The starting design is an 88-residue minibinder with a long, charged N-terminal loop and three helices. It sits against an SRPBCC family protein from Actinomycetes, possibly a single domain of it. The binding effects described here are predicted from computed structures, not measured.

Target: MDLNFYRFDLSWTVGHPKEAVFDALVAIDEYPRWWPDYRRVERIDDEAVAIALRSSLPYTLRVTNRFLIRDAPGGHFRLALDGDIAGWIDFAVTDRGDGSTDVHITQECTARKKLLRVFAPVARRAFAHNHALTMRRGHLGLDRLLSTSHQR

Starting design: RRRRRRRRVYYYDDDDDDDDFDDDFYDEDEEYERFLNYVLRALARRGVSPPLIRAFASFIRRQIRNFDDGSDAPPAYLAFVRRLLRAR

This is the structural model for those sequences.
Amino acid sequence: MDLNFYRFDLSWTVGHPKEAVFDALVAIDEYPRWWPDYRRVERIDDEAVAIALRSSLPYTLRVTNRFLIRDAPGGHFRLALDGDIAGWIDFAVTDRGDGSTDVHITQECTARKKLLRVFAPVARRAFAHNHALTMRRGHLGLDRLLSTSHQR
Amino acid sequence: RRRRRRRRVYYYDDDDDDDDFDDDFYDEDEEYERFLNYVLRALARRGVSPPLIRAFASFIRRQIRNFDDGSDAPPAYLAFVRRLLRAR
């Protein structure tokens, strides 16, 4: 078993229309405004950003995200990850038919950051839990963002 | 203050350090120590004895200095961690 390889598979239900959800998710530059774990996002070019990611554990991941798939009509995009982790993350956004949206998120990545690799034998589960906390904050943050934007 | 310039290439090298004023000032040694302390406290909460925690801390500090980027954990370290997590 490669202690540095991770696979994640989760879903969010967001009480807002598919188009609004997709537009928010593809706007990676705006993540720091609503997704607290994204501490900094700097644009590299039209298709890529450099991010500084920090969750509950006391370390920062610096990763480049680059579009591999960008299909707005299909509600689908995938980002290549390179830097402190390497791999990809995928978002598939689907209309539920009741005014809400499902977001299916899958990710496969390998830890490259020395801290993650050195501590993997003792802390792998903590690293995976840290990812889950980041994803929960993203879910709640997105819902809050879209609720305030659509407030009447 | 940590924003000291320890070494400056002579002025003809215009590699500008202005990016050092970004918020991503990164002290790798400090980061490892903060995370190590987090792990040591977690081991203590699990009932690992203080002598074993001290041995682990010493071992990790040596491993960090010798660990190449991209390297997997050495077998001796993996064996140590297995013993550590089994001890209560």

The binder's helix 1 lies across the target's L57–T60 loop and its helical L115 and F119. Helices 2 and 3 and the loop between them meet the target between K114 and V122. Each mutant is made from the best design so far, the template, and compared with it.

## Mutant 1

Q: How do D23H, R34G, D72E and V81D affect the predicted favourability of binding?

A: It goes down. In helix 3, V81 rests on the target's P121 and V122, but D81 loses both, plausibly because a charge suits that nonpolar surface poorly. In helix 1, G34 gives up target P58. In the loops, H23 makes no lasting contact and E72 keeps the salt bridge to target R117. The pose also shifts, so no single mutation can be blamed.

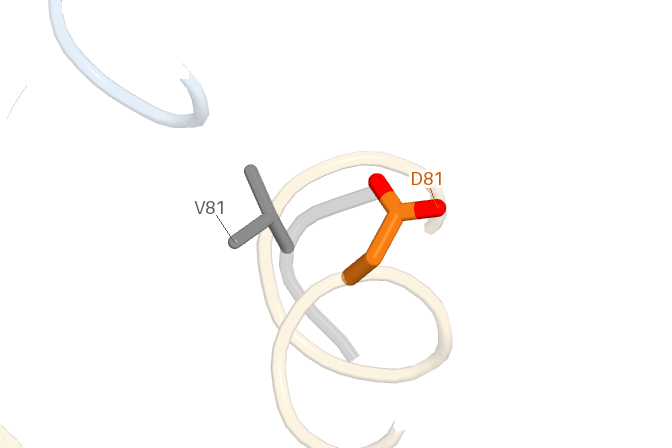
V81D, with the old binder overlaid on the new pose and no target residue near enough to draw; close-ups show old side chains gray, new ones orange and target residues blue. Each close-up shows one of several predicted models, with close polar atoms joined by dashes; some don't hold up in repeat predictions, and the text doesn't count them.

## Mutant 2

Q: True or false: D23E, D24S, V39I and L78G are predicted to favour binding.

A: False; they disfavour it in the model. Loop residue E23 stays free, while S24 loses a backbone hydrogen bond with target R62. In helix 1, I39 keeps target F119 but loses V122, and in helix 3, G78 has no side chain to reach target P121. The binder shifts, and thinner nonpolar packing may contribute to the decline.

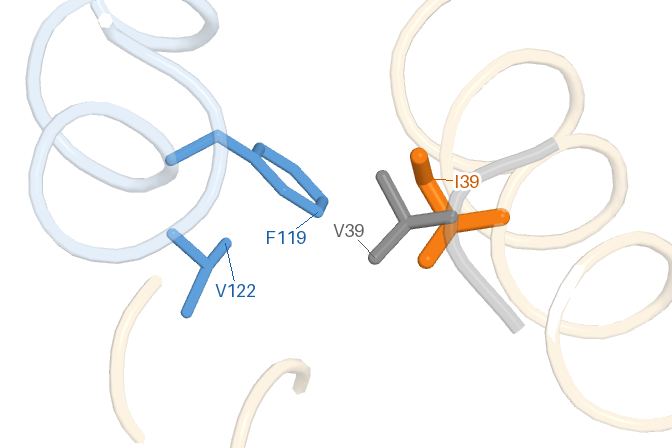
V39I beside target F119 and V122.

## Mutant 3

Q: Is the R34D mutant worth pursuing for binding?

A: Not for binding, which is predicted to stay about the same. In helix 1, R34 leans on target P58 but sits near the like-charged target R54. Aspartate removes that repulsion and only grazes P58, so the effects may cancel, or both may be small.

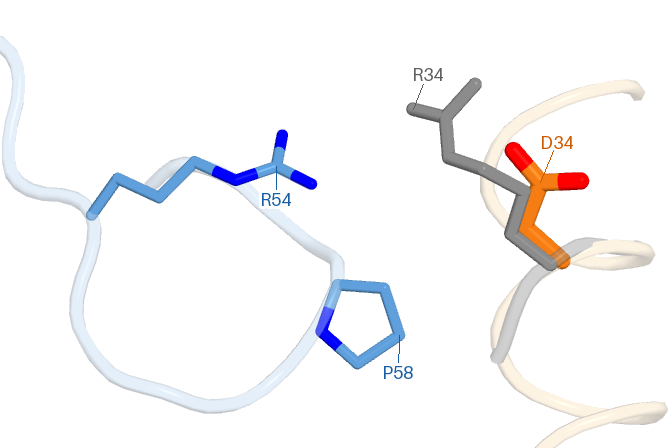
R34D with target R54 and P58.

## Mutant 4

Q: Is predicted binding gained or reduced with R34E, L36M, F56W and F67I?

A: Greatly reduced. In helix 1, E34 and M36 keep their contacts with target P58 and F119, and W56 in helix 2 now reaches F119 too. Loop residue I67 retains target K114 and V118 but loses R117 and the backbone hydrogen bond with K114. Losing the aromatic ring or adding a bulky tryptophan could matter, but these effects are not separated.

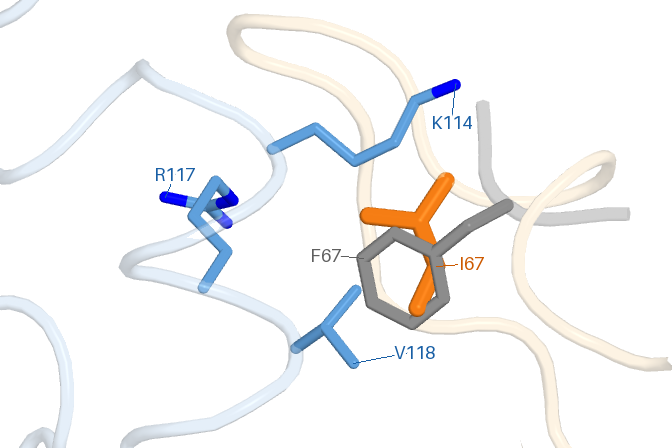
F67I among target K114, R117 and V118.

## Mutant 5

Q: Would you expect D22K to help the binder engage the target?

A: No, modelled engagement seems unaffected. Neither side chain at this loop position holds on to the target, which probably explains why reversing the charge matters so little.

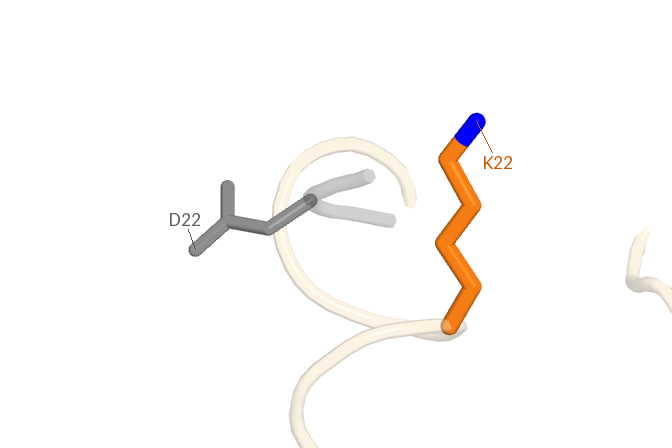
D22K, with the old binder overlaid on the new pose and no target residue close enough to show.

## Mutant 6

Q: Does E31W favour binding or disfavour it?

A: It strongly disfavours predicted binding. In helix 1, E31 packs against target Y59 and L115, hydrogen-bonds to the backbone of target T60 and forms a salt bridge with target K113. Tryptophan lies against the target's R54, P58 and Y59 but makes neither polar link. Bulk seems a poor substitute for a well-placed hydrogen-bond acceptor.

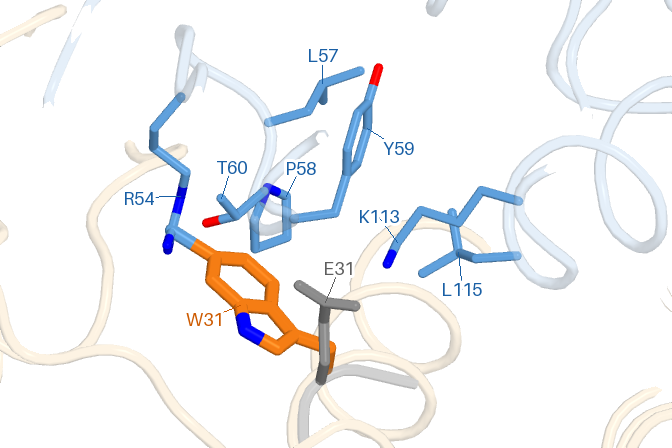
E31W with target R54, P58, Y59, T60 and K113.

## Mutant 7

Q: What does Y32D do to the computed favourability of binding?

A: It goes up. Y32, in helix 1, lies against target K114 and L115 and hydrogen-bonds to the L115 backbone. Aspartate trades this for a salt bridge with K114, which the binder's E28 now also touches. Charge pairing appears to outweigh the lost packing and the backbone hydrogen bonds lost at binder I64 and S71. This mutant becomes the template.

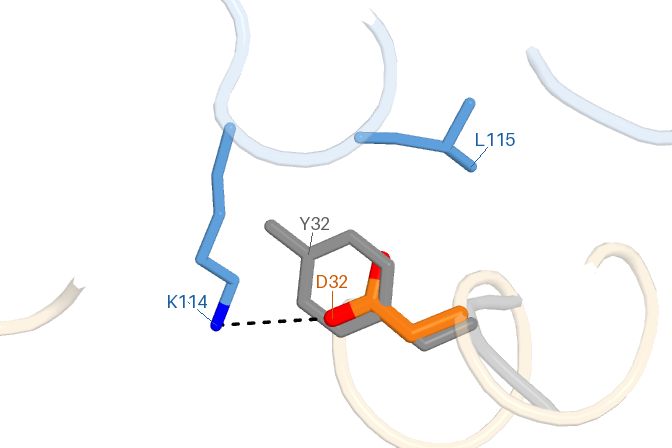
Y32D next to target K114 and L115.

## Mutant 8

Q: True or false: relative to the template, F25L, Y26F, E31Q and F67Y would favour binding.

A: True, as predicted. In the N-terminal loop, L25 stays free while F26 gains packing on target R54. Q31 keeps target Y59 and the T60 backbone bond, and replaces the K113 salt bridge with a hydrogen bond. Y67 preserves the ring's packing and adds a hydrogen bond to target R117, which also gains bonds with the backbone of binder G70 and S71. The credit cannot be divided, and all four mutations enter the template.

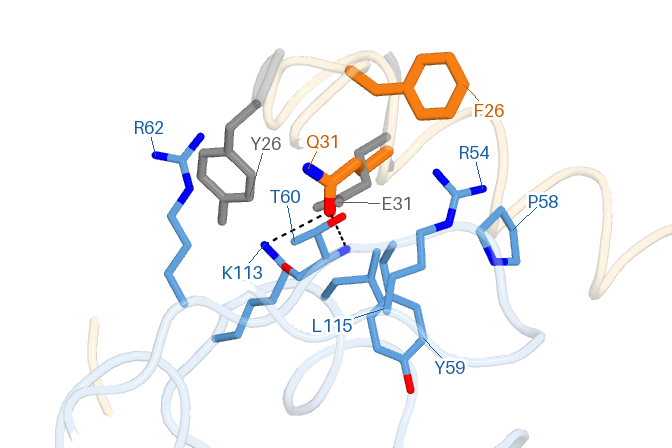
E31Q and Y26F with target R54, Y59, T60, R62 and K113.

## Mutant 9

Q: Is the F35M mutant worth pursuing for binding?

A: Yes, it is predicted to bind better. From helix 1, F35 reaches a nonpolar patch formed by the target's L57, P58, Y59, L115, F119, A123 and F127. Methionine keeps only Y59, L115, F119 and F127, so the contacts alone do not explain the gain. A flexible chain may fit more comfortably than a rigid ring. M35 is carried forward.

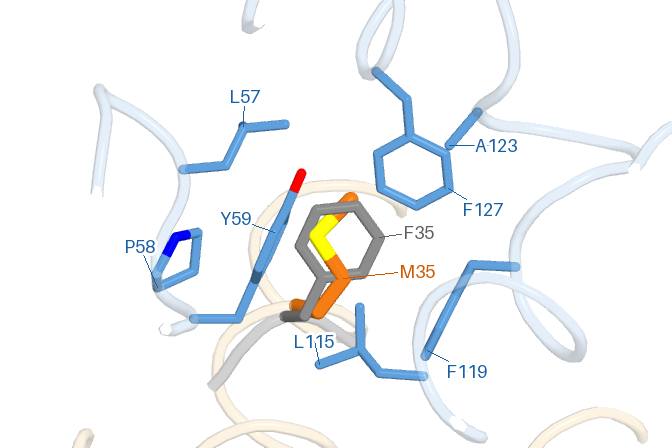
F35M amid target L57, P58, Y59, L115, F119, A123 and F127.

## Mutant 10

Q: Is modelled binding gained or reduced with D32Y?

A: Reduced. Tyrosine recovers its contacts with target K114 and L115 but gives up the K114 salt bridge. The hydrogen bonds from binder Q31 to target K113 and from binder Y67 to target R117 also disappear. Swaps in both directions now point to aspartate over tyrosine, so D32 stays.

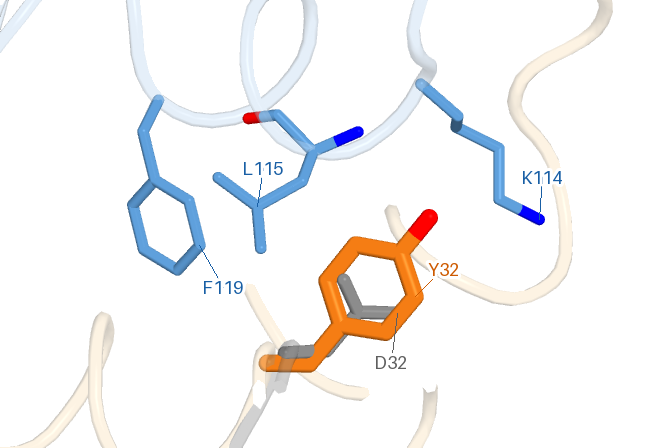
D32Y with target K114, L115 and F119.

## Mutant 11

Q: Would you expect R3F to help engagement with the target?

A: No, predicted engagement is about the same. Near the binder's N-terminus, neither arginine nor phenylalanine finds a stable partner on the target.

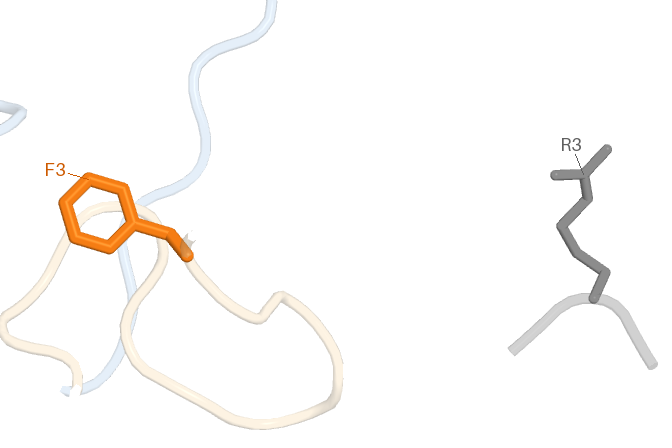
R3F, with the old binder superposed on the new pose and no target residue within drawing range.

## Mutant 12

Q: Does Y12N favour or disfavour binding in the model?

A: Neither, it seems. This N-terminal loop position has no lasting target contact with either side chain, so removing the ring appears to cost nothing.

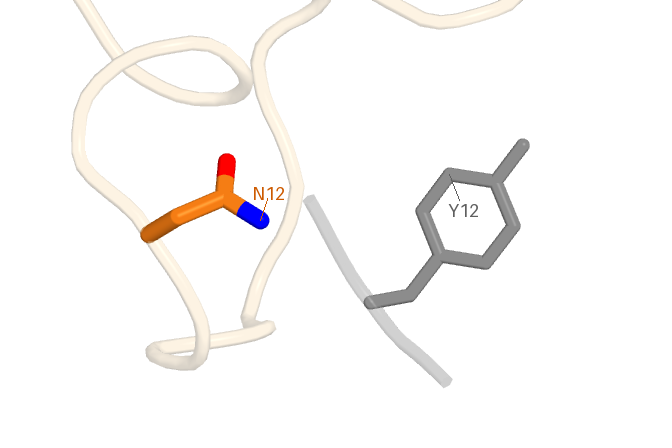
Y12N, with the old binder laid over the new pose and no target residue near enough to appear.

## Mutant 13

Q: How is the predicted favourability of binding affected by L78D?

A: It goes down. L78 in helix 3 covers target P121, and aspartate loses that contact. A proline ring offers a carboxylate no partner, so this site probably needs a nonpolar side chain, consistent with the decline of the mutant carrying G78.

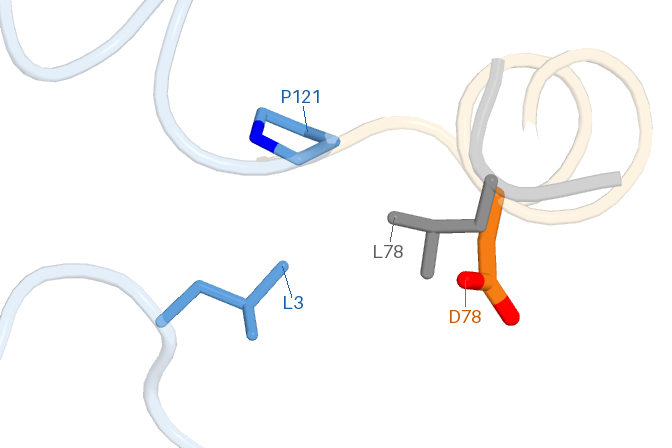
L78D with target L3 and P121.

## Mutant 14

Q: True or false: D32L, M35F, Y67F and V81I would favour binding.

A: False; they are predicted to disfavour it. L32 packs widely, on target K114, L115, V118 and F119, but forms no salt bridge, although binder D29 now pairs with K114. F35 regains target L57 and P58 but loses F127, F67 lacks the hydrogen bond to target R117, and I81 loses target P121. Several earlier changes are undone together, so the cause cannot be pinned down.

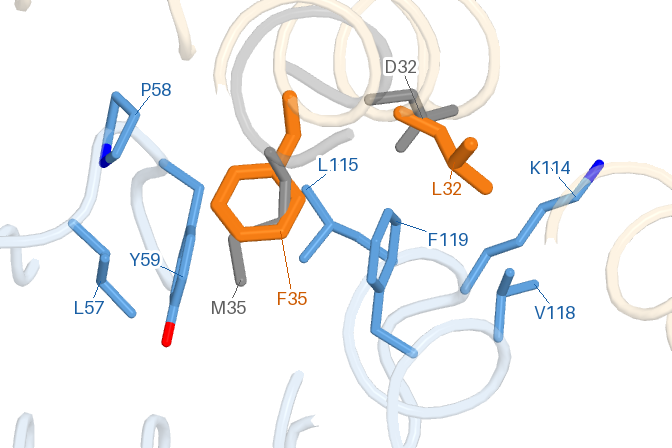
M35F and D32L with target L57, P58, Y59, K114, L115, V118 and F119.

## Mutant 15

Q: Is the mutant carrying R8E, E28Y, Q31M and R34Q worth pursuing for binding?

A: No, it is predicted to bind far worse. No reliable pose emerges, so its contacts are unknown. In the template, loop residue R8 is free, while in helix 1, E28 skims target K113 and R34 rests on target P58. Methionine cannot reproduce Q31's hydrogen bonds to target T60 and K113. That echoes E31W, but remains only one possible cause.

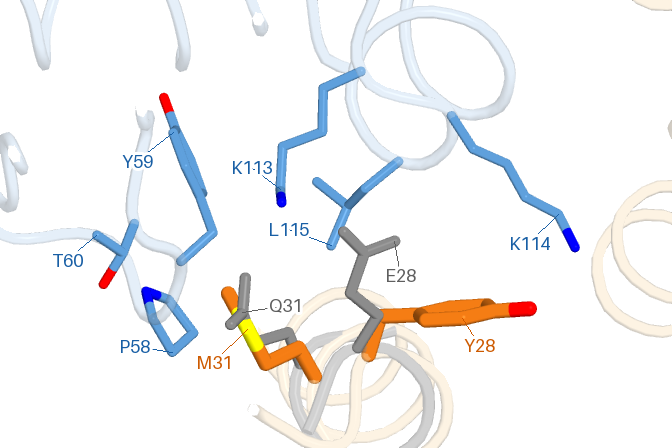
Q31M and E28Y with target P58, Y59, T60, K113, K114 and L115.

## Mutant 16

Q: Is predicted binding gained or reduced with R3N, R8N, Y12N and I60T?

A: Gained. None of the new N-terminal asparagines settles on the target, and in helix 2 the binder's T60 packs on target F119 as isoleucine did. Binder E28 gains a salt bridge with target K114, while binder A73 and Y77 lose links to target P121 and V118, respectively. Removing arginines might ease repulsion from this basic surface, but the contacts do not clearly explain the gain. All four mutations are kept.

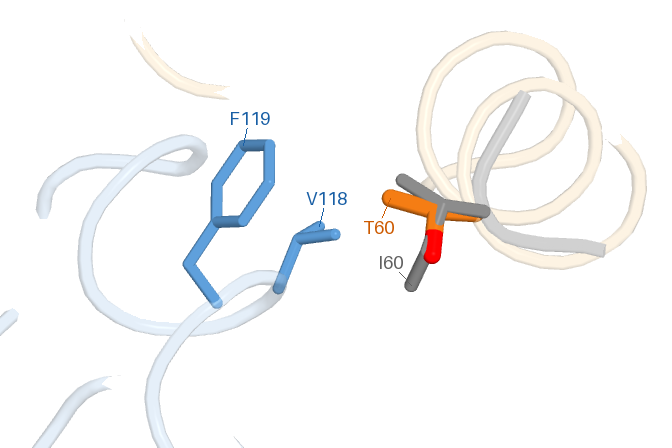
I60T beside target V118 and F119.

## What the target wants

Mutant 16 is the best design overall, with a confidently modelled interface and far better predicted binding than the start. It carries R3N, R8N, Y12N, F25L, Y26F, E31Q, Y32D, F35M, I60T and F67Y.

Final design: RRNRRRRNVYYNDDDDDDDDFDDDLFDEDEQDERMLNYVLRALARRGVSPPLIRAFASFTRRQIRNYDDGSDAPPAYLAFVRRLLRAR

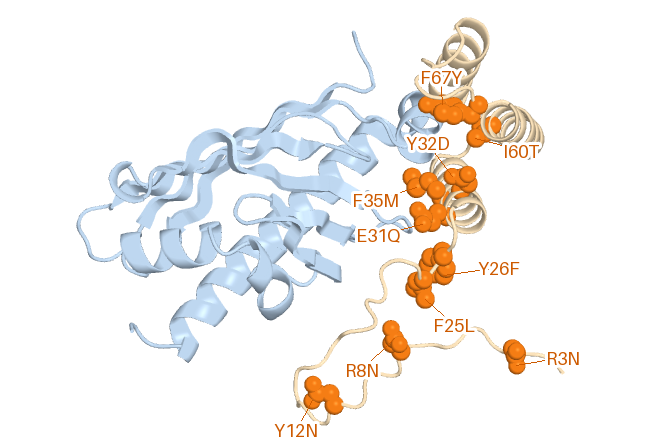
The final complex, with the target pale blue, the binder pale orange and side chains that differ from the start as orange spheres.

The predictions favour a nonpolar centre bordered by polar partners for the target's basic residues. In the binder's helix 1, they favour glutamine or glutamate at 31 to meet target T60 and K113, aspartate at 32 to pair with target K114, and methionine over phenylalanine at 35. Binder L36 and V39 cover target F119, and L78 and V81 cover target P121. Tyrosine at binder position 67 suits target R117, though it was never tested alone.

The predictions argue against tryptophan at binder position 31, tyrosine at 32 and aspartate at 78. Evidence from combined mutations also cautions against methionine at 31 and a charge at 81. Single changes at binder positions 3, 12, 22 and 34 make little predicted difference.